Engineer: The site on this anti-sigma factor antagonist from Chloroflexota is mostly helical, with leucines lying among charged side chains. A nanobody has to cover the greasy surface while accommodating the charges beside it.

The target is: MEIKTKQLKRVDIIELYGRVDSNSAAQLEEAFKAITSEKRFRIVVDMEHLEYISSRGLRALITALKETRRWNRGDVRLCCIPQRIKLDVFDLTGLTPLFKIYSSSVEAVGSF

The starting nanobody is: QVQLVESGGGVVQAGGSLRLSCAASGSIFKKLVMAWYRQAPGNVRRLVAAIDGKGGRTNYEDSVRGRFTISRDNAENTVSLQMNSLKPEDTAIYYCNVLGLDKALLELYESWGQGTQVTVSS

Modelled complex:
Amino acid sequence: MEIKTKQLKRVDIIELYGRVDSNSAAQLEEAFKAITSEKRFRIVVDMEHLEYISSRGLRALITALKETRRWNRGDVRLCCIPQRIKLDVFDLTGLTPLFKIYSSSVEAVGSF
Amino acid sequence: QVQLVESGGGVVQAGGSLRLSCAASGSIFKKLVMAWYRQAPGNVRRLVAAIDGKGGRTNYEDSVRGRFTISRDNAENTVSLQMNSLKPEDTAIYYCNVLGLDKALLELYESWGQGTQVTVSS
């Protein structure tokens, strides 16, 4: 699993590559904490290359969602979710309506 | 927390059938997602089938499509896996799993069974 981060002027992008399993979910948790510790709360998670996400990975997303939404200071928005991940994970678990989801990173960034 | 009790594993000849059952007990939220995973020797645990809280949406691994059927009994809070046309490659430990989302608290709950062995001989 590989995580790449990009800091734009108002928005931070986290790009996920491969498998976010129980061992690698800690890296995702740390990436979110690094952004929010600098008082930045507008985050896009780009899932184009995501192959798998564990329940711990899902908890990392939910925790970041809660933290960024405190006092209406931001959000976590998703883009480029592979169809299989959307159907088999997000739709099945009921997570889909918790997030704003976009077909491209440009649209997700522009939504802020 | 939810406790899971699995049953129905065993040894069967290729082409045979088995039915796995998993009962969820304890104080739990409604509408749990229930699933079966399997782990063959030397491999990672992989999803076999899942069913949503209402029983309307199901998901299957490609290798079991058309042979396995997941179902749930909401009154008994149980999930079953009917396994037909079994092949030696279906040999694995099968684990029951539940996953629940509390939307009000934004909390994700997960629990696993102890596993039940399924062995398919030629």
């Amino acid at each position: 699993m590989e995580i790449k981060t990009k800091q734009l002027k108002r928005v931070d992008i986290i790009e996920l590559y491969g498998r976010v399993d129980s061992n690698s979910a800690a890296q995702l948790e740390e990436a979110f904490k690094a952004i929010t510790s600098e008082k930045r709360f507008r985050i896009v998670v780009d899932m184009e290359h995501l192959e798998y996400i564990s329940s711990r990975g899902l908890r990392a997303l939910i925790t970041a969602l809660k933290e960024t939404r405190r006092w209406n200071r931001g959000d976590v928005r998703l883009c480029c979710i592979p169809q299989r991940i959307k159907l088999d994970v997000f739709d099945l678990t009921g997570l889909t309506p918790l997030f704003k989801i976009y077909s491209s990173s440009v649209e997700a960034v522009g939504s802020f | 927390q939810v406790q899971l009790v699995e049953s129905g594993g065993g040894v069967v000849q290729a082409g045979g059938s088995l039915r796995l059952s998993c009962a969820a007990s304890g104080s739990i939220f409604k509408k749990l997602v229930m699933a079966w995973y399997r782990q063959a020797p030397g491999n990672v645990r992989r999803l076999v089938a899942a069913i949503d809280g209402k029983g309307g949406r199901t998901n299957y691994e490609d290798s079991v499509r058309g042979r396995f059927t997941i179902s749930r009994d909401n009154a008994e809070n149980t999930v079953s896996l009917q396994m037909n046309s079994l092949k030696p490659e279906d040999t694995a430990i099968y684990y029951c799993n539940v996953l629940g989302l509390d939307k009000a608290l934004l909390e994700l709950y997960e629990s696993w069974g102890q596993g039940t062995q399924v062995t398919v001989s030629s």

How do they meet?

Analyst: The binder's CDR3 sets Leu101, Leu106 and Leu108 against a surface that includes target Leu58, Ile62, Leu95 and Leu98, while CDR1 and CDR2 meet target Leu92. Numbering runs sequentially along each chain, not by an antibody scheme. All structures and outcomes here are computed rather than measured, with binding changes taken from how a structure prediction model scores each interface.

Engineer: What comes of changing the binder's asparagine 59 to tyrosine in CDR2, with leucine 108 to tyrosine and glutamate 110 to asparagine in CDR3?

Analyst: Predicted binding is far weaker. Originally, Asn59 touches target Asp88, Leu108 lies along the target helix from Ser55 to Ile62, and Glu110 hydrogen-bonds to that serine. The variant cannot be placed reliably, so the cause is unclear.

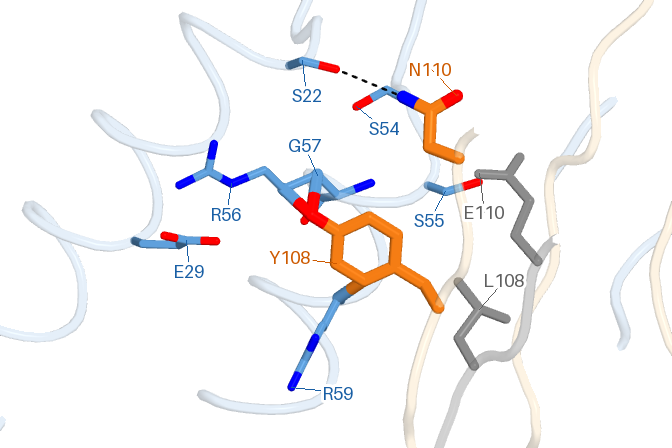
Leucine 108 to tyrosine and glutamate 110 to asparagine, with old side chains gray, new ones orange, and target residues including Ser55 and Arg59 blue. The close-ups each come from a single predicted structure, whose polar contacts are dashed; the description keeps to bonds found in a majority of the models.

Engineer: And lysine 54 to glycine in CDR2, with leucine 105 to arginine in CDR3?

Analyst: This pair is predicted to strengthen binding and becomes the incumbent, the design that later substitutions build on. Position 54 has no stable target contact either way, and position 105 keeps its backbone hydrogen bond to target Lys66. The contacts don't explain the gain.

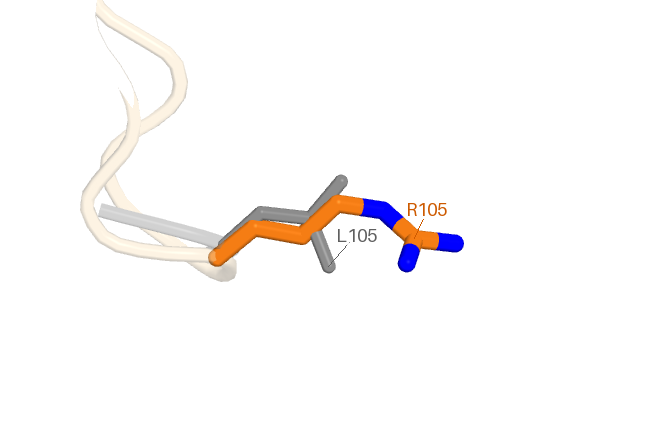
Leucine 105 to arginine, with no target residue near enough to draw.

Engineer: What about arginine 57 to tryptophan in CDR2 and leucine 106 to glutamate?

Analyst: That variant is far inferior by the score. Arg57 normally rests on target Asp91 and Leu92, and Leu106 on target Lys66 and Leu98. No dependable pose emerges, though a carboxylate beside a leucine could be costly.

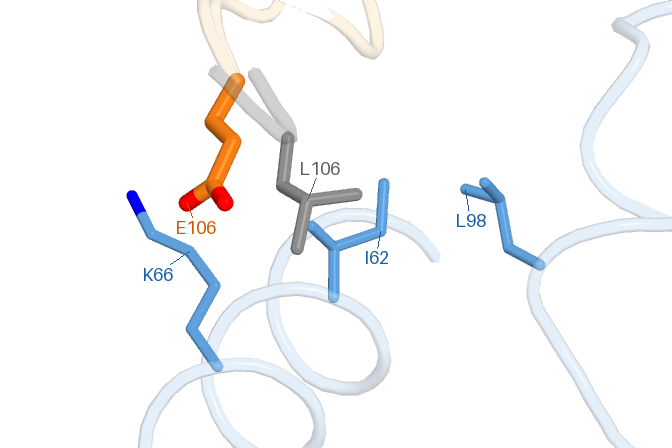
Leucine 106 to glutamate, overlaid on the incumbent's pose near target Ile62, Lys66 and Leu98.

Engineer: Suppose asparagine 59 to tyrosine comes with leucine 108 to glycine.

Analyst: A much weaker binder is expected, and its placement is uncertain. Glycine removes the side chain covering target Leu58, Arg59 and Ile62, but a bulky tyrosine near target Asp88 may also contribute.

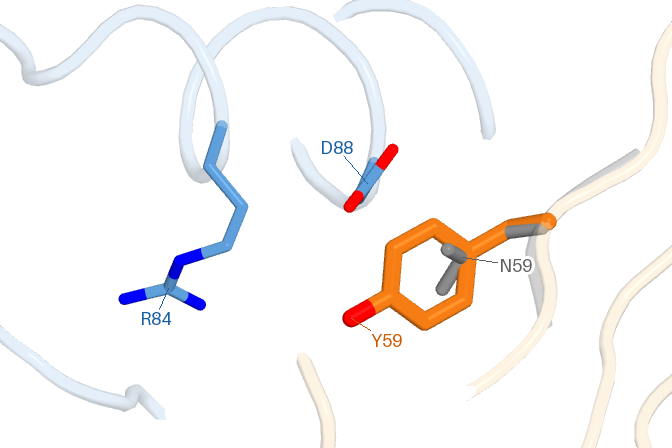
Asparagine 59 to tyrosine, overlaid on the incumbent's pose near target Arg84 and Asp88.

Engineer: How about valine 33 to isoleucine in CDR1, arginine 105 to tryptophan and leucine 106 to tryptophan?

Analyst: They are predicted to weaken binding greatly. Positions 33 and 105 keep their contacts, and Trp106 additionally reaches target Leu65, but binder Leu101 loses target Leu98. The larger rings may unsettle the loop's fit.

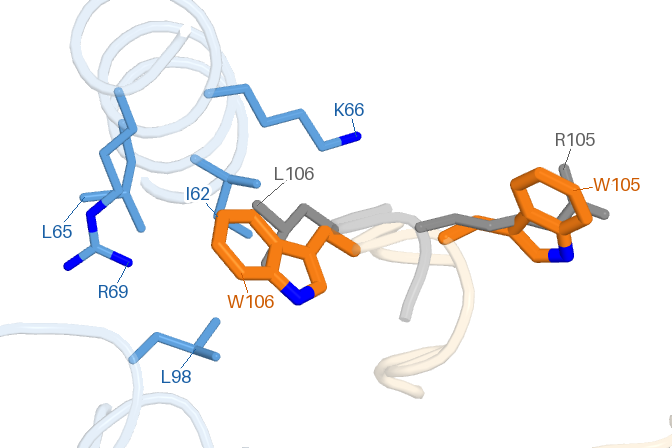
Leucine 106 and arginine 105 to tryptophan, near target Leu65, Lys66 and Leu98.

Engineer: And arginine 105 to tyrosine with leucine 108 to arginine?

Analyst: Predicted binding is much weaker, with no trustworthy pose. Position 105 had bonded through its backbone, which tyrosine retains, so I suspect the charge introduced where Leu108 meets target Leu58 and the positive Arg59.

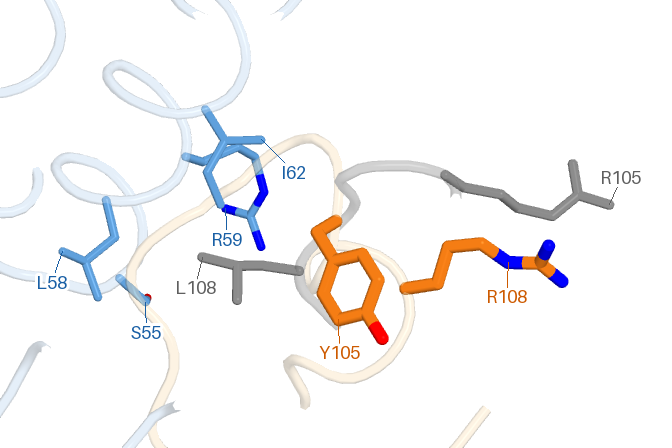
Leucine 108 to arginine and arginine 105 to tyrosine, overlaid on the incumbent's pose near target Leu58, Arg59 and Ile62.

Engineer: What of asparagine 59 to isoleucine, with leucine 99 to phenylalanine and tyrosine 109 to phenylalanine in CDR3?

Analyst: The combination is inferior by the score. Ile59 adds target Leu92, and Phe99 presses on target Ser55 and Thr93, which leucine only grazed. Position 109 stays out of contact. Binder Arg57 gains a hydrogen bond to the backbone of target Leu87, while Arg105 loses its bond to target Lys66, so the added packing may shift the fit.

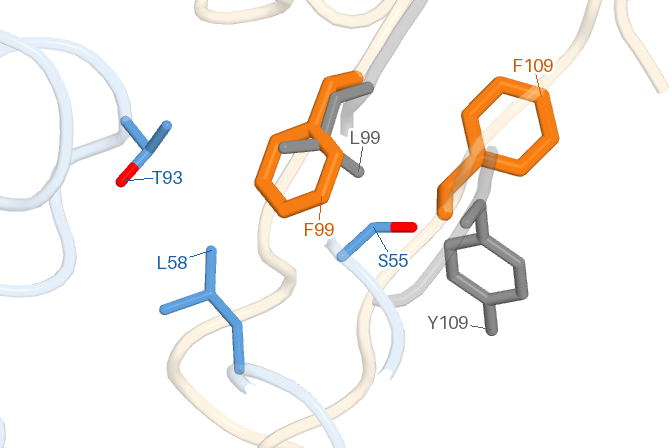
Leucine 99 and tyrosine 109 to phenylalanine, with target Ser55, Leu58 and Thr93.

Engineer: Then asparagine 59 to histidine and leucine 101 to glycine?

Analyst: This is expected to be a far weaker binder, and no pose is convincing. Glycine cannot cover target Leu95 and Leu98 as Leu101 does, a plausible cost, though histidine near target Asp88 could share the blame.

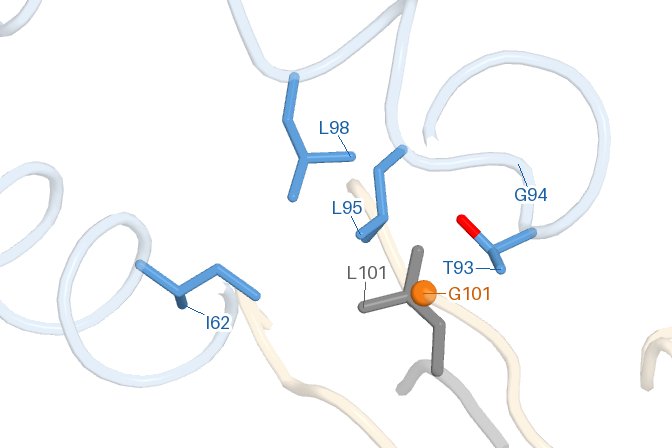
Leucine 101 to glycine, near target Leu95 and Leu98.

Engineer: What about leucine 32 to alanine and valine 33 to threonine in CDR1, plus glycine 53 to alanine in CDR2?

Analyst: Predicted binding is stronger, and all three enter the incumbent. Threonine, shaped like valine, keeps the packing against target Leu92 and adds a hydrogen bond to its backbone. Binder Glu107 also gains a salt bridge with target Lys66. Positions 32 and 53 make no lasting contact, but may contribute indirectly.

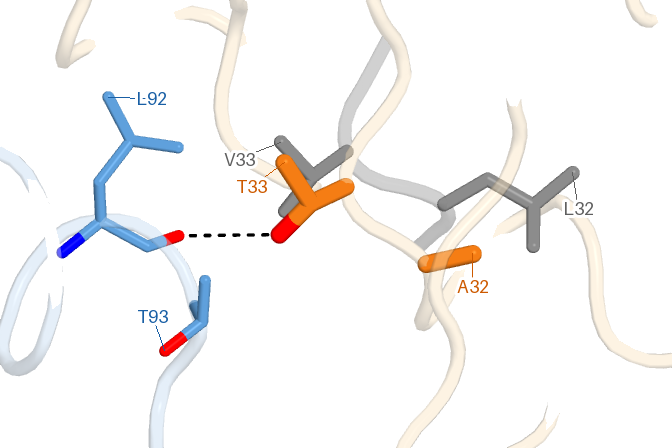
Valine 33 to threonine and leucine 32 to alanine, with target Leu92 and Thr93.

Engineer: From there, threonine 33 to tyrosine, leucine 99 to threonine and leucine 108 to phenylalanine?

Analyst: By the score, that is far inferior. Tyr33 lacks the hydrogen bond to target Leu92, Thr99 has no steady contact, and Phe108 keeps target Arg59 but leaves Leu58 and Ile62. Binder Leu101 also loses target Leu95, suggesting poorer coverage of the hydrophobic surface.

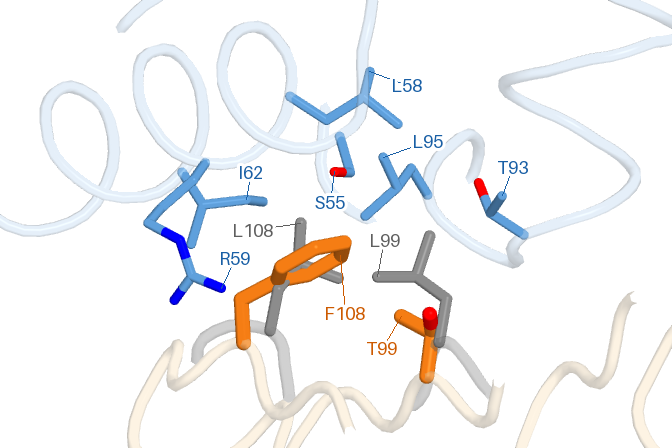
Leucine 108 to phenylalanine and leucine 99 to threonine, near target Leu58, Arg59, Ile62 and Thr93.

Engineer: And aspartate 52 to serine in CDR2, leucine 101 to proline and arginine 105 to tyrosine?

Analyst: These are predicted to weaken binding sharply, leaving the pose unresolved. Asp52 had touched target Leu92, and Leu101 target Leu95 and Leu98. Proline's short reach and constrained backbone make it a suspect, though not an isolated one.

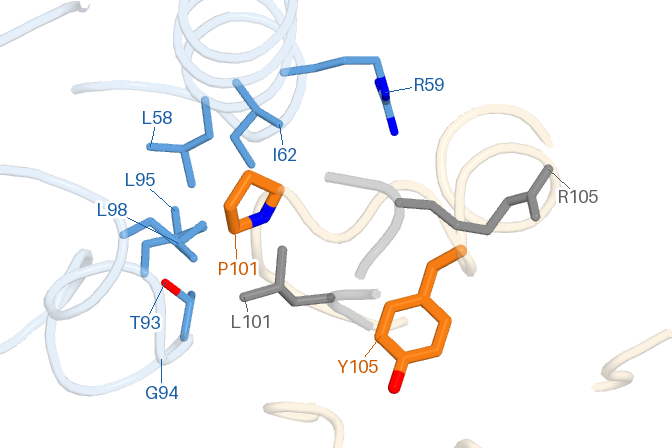
Leucine 101 to proline and arginine 105 to tyrosine, overlaid on the incumbent's pose near target Ile62, Leu95 and Leu98.

Engineer: How do alanine 50 to leucine and isoleucine 51 to glycine in CDR2 fare with leucine 101 to threonine?

Analyst: Predicted binding is far weaker. Leu50 still meets target Leu92, but Gly51 and Thr33 lose touch with it. Thr101 holds target Leu95 without Leu98, and the Glu107 salt bridge disappears. New contacts from binder Lys103 and Leu106 apparently don't compensate.

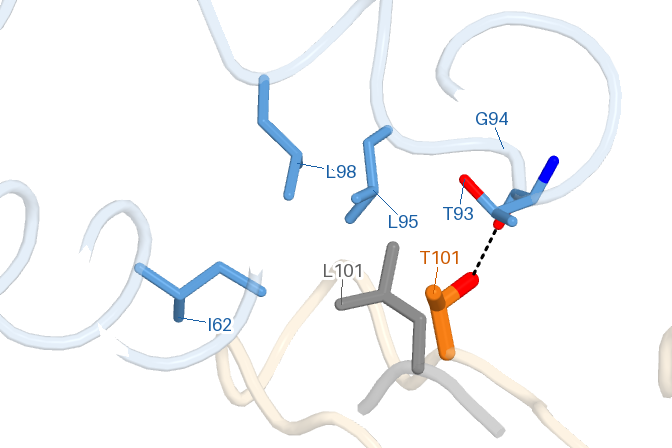
Leucine 101 to threonine, near target Leu95 and Leu98.

Engineer: What about isoleucine 51 to methionine, aspartate 52 to arginine and leucine 108 to methionine?

Analyst: A weaker binder is expected. Met51 makes no stable contact. Arg52 hydrogen-bonds to the backbone of target Asp91, but binder Arg57 and Asn59 lose target Asp91 and Asp88, respectively. Met108 keeps target Leu58 and Arg59 while trading Ile62 for Ser55. The new contacts seem to come at the expense of existing ones.

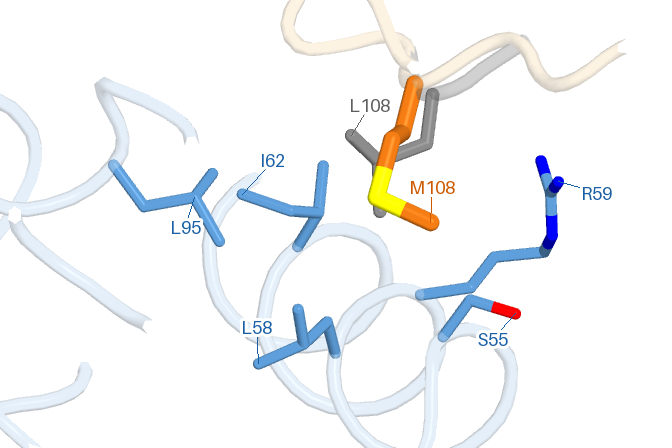
Leucine 108 to methionine, near target Ser55, Leu58, Arg59 and Ile62.

Engineer: And aspartate 52 to asparagine, with glycine 100 to tyrosine in CDR3?

Analyst: This variant is superior by the score and becomes the incumbent. Asn52 touches target Leu92 as aspartate did, and position 100 has no steady contact before or after. Removing a charge or stiffening the loop might help, but the contacts offer no explanation.

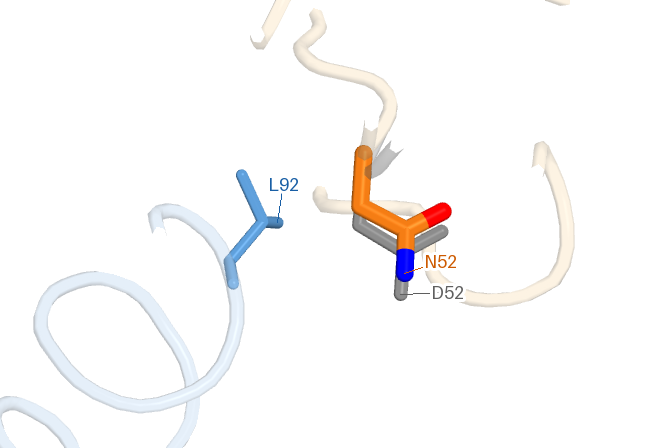
Aspartate 52 to asparagine, beside target Leu92.

Engineer: What follows from leucine 101 to valine and arginine 105 to aspartate?

Analyst: Predicted binding is essentially unchanged, so the incumbent stays. Val101 keeps target Leu95 and gives up Leu98, which binder Lys103 now touches. Asp105 preserves the backbone bond to target Lys66 despite the reversed charge, suggesting that this side chain matters little.

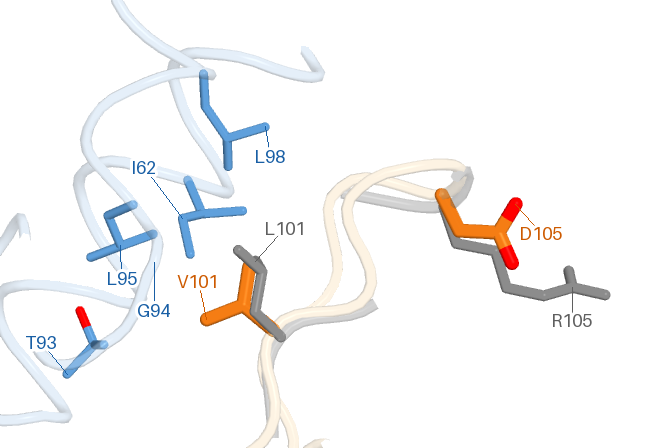
Leucine 101 to valine and arginine 105 to aspartate, with target Leu95 and Leu98.

Engineer: And leucine 99 to threonine with arginine 105 to serine?

Analyst: They are predicted to weaken binding greatly. Yet Thr99 still meets target Thr93, Ser105 keeps the backbone bond, and binder Arg57 gains a salt bridge with target Asp91. The contacts don't account for the drop, although the tolerance of Asp105 points tentatively to position 99.

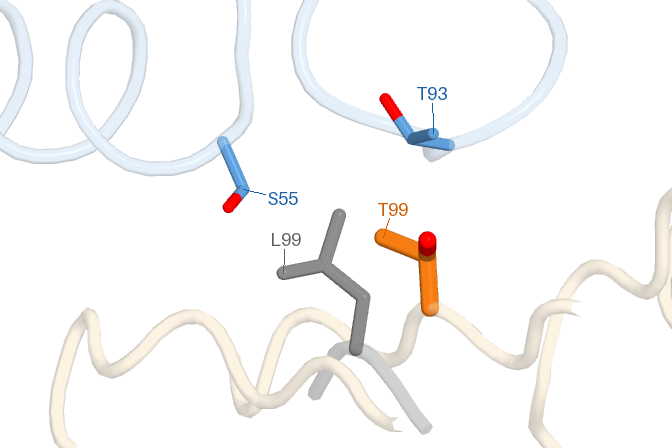
Leucine 99 to threonine, near target Ser55 and Thr93.

Engineer: What about reverting asparagine 52 to aspartate and arginine 105 to leucine?

Analyst: The score is about level, and the incumbent is kept. Contacts with target Leu92 and Lys66 persist. This hints that the earlier gains owe something to binder Gly54 and Tyr100, though neither is tested alone.

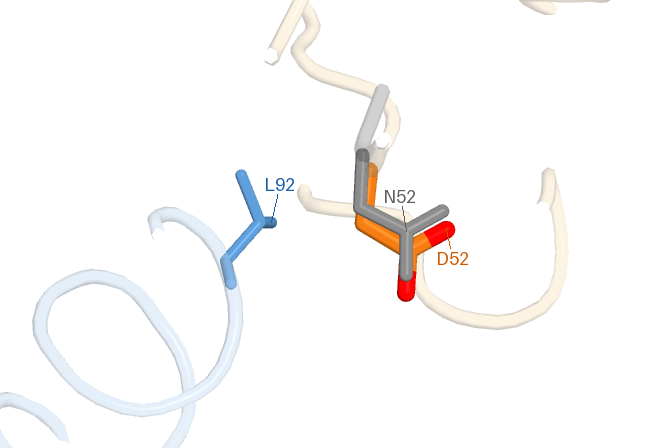
Asparagine 52 to aspartate, beside target Leu92.

Engineer: How about alanine 50 to methionine and leucine 106 to tryptophan?

Analyst: Predicted binding is weaker. Trp106 keeps target Lys66 but exchanges Leu98 for Leu65 and Arg69. Met50 touches target Leu92, while binder Thr33 loses it and Arg57 loses target Asp91. Extra bulk may displace neighbours, outweighing a new salt bridge from Glu110 to target Arg59.

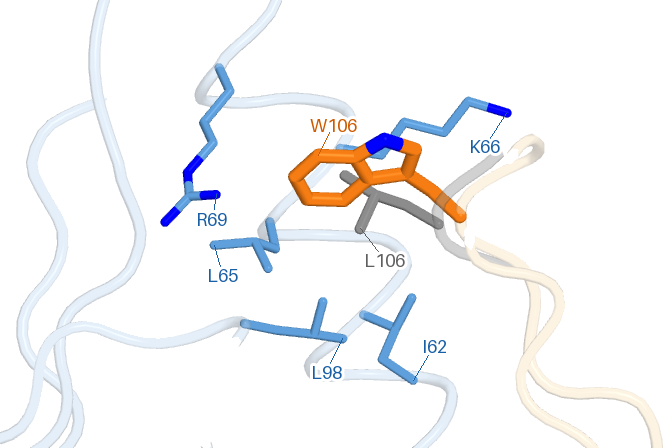
Leucine 106 to tryptophan, near target Leu65, Lys66, Arg69 and Leu98.

Engineer: And threonine 33 to serine, leucine 99 to arginine and glutamate 110 to tyrosine?

Analyst: That is expected to be a much weaker binder. Ser33 only brushes target Leu92 and Thr93. Tyr110 packs along target Ser55, Arg56 and Arg59, while Arg99 takes over the hydrogen bond to that serine and brings charge beside target Leu58. New framework contacts with target Arg19 and Asp88 suggest that the nanobody shifts.

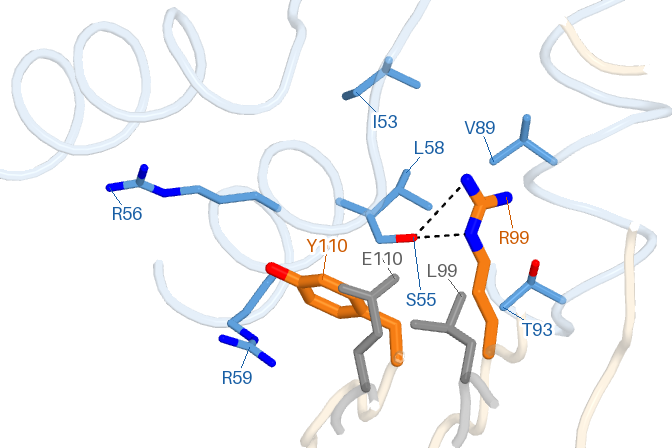
Leucine 99 to arginine and glutamate 110 to tyrosine, near target Ser55, Leu58, Arg59 and Thr93.

Engineer: Which design is best overall?

Analyst: The incumbent carrying Ala32, Thr33, Asn52, Ala53, Gly54, Tyr100 and Arg105. Its predicted binding is far stronger than the starting nanobody's, and its interface is modelled with confidence.

Its sequence is: QVQLVESGGGVVQAGGSLRLSCAASGSIFKKATMAWYRQAPGNVRRLVAAINAGGGRTNYEDSVRGRFTISRDNAENTVSLQMNSLKPEDTAIYYCNVLYLDKARLELYESWGQGTQVTVSS

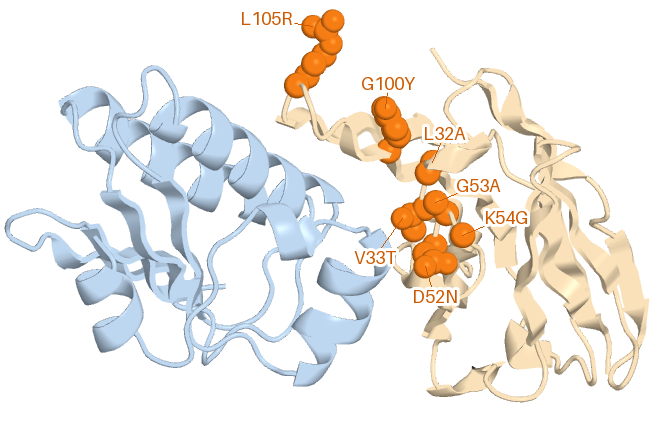
The whole final complex, with the target pale blue, the binder pale orange and side chains that differ from the start as orange spheres.

Engineer: So what does this target want from a binder?

Analyst: The predictions favor medium-sized aliphatic side chains in CDR3: Leu108 on target Leu58 and Arg59, Leu106 on target Lys66 and Leu98, Leu99 on target Thr93, and Leu101 on target Leu95 and Leu98. Valine also appears tolerable at 101. Around target Leu92, they favor compact residues, namely Thr33, Ala50 and asparagine or aspartate at 52, with Arg57 and Asn59 reaching target Asp91 and Asp88.

Polar contacts complete the modelled interface. Binder Glu110 bonds to target Ser55, Glu107 pairs with target Lys66, and framework Asp62 pairs with target Arg84, although binder Arg65 puts a like charge nearby. Position 105 bonds through its backbone and can accept quite different side chains.

Because the substitutions come in groups, individual preferences remain inferences. Still, the predictions argue against aromatic bulk at 106 or 108, and against replacing the leucines at 99, 101, 106 and 108 with glycine, proline, or polar or charged residues. They favor preserving the fit over the target's leucines, since variants that add contacts while disturbing it tend to fare worse.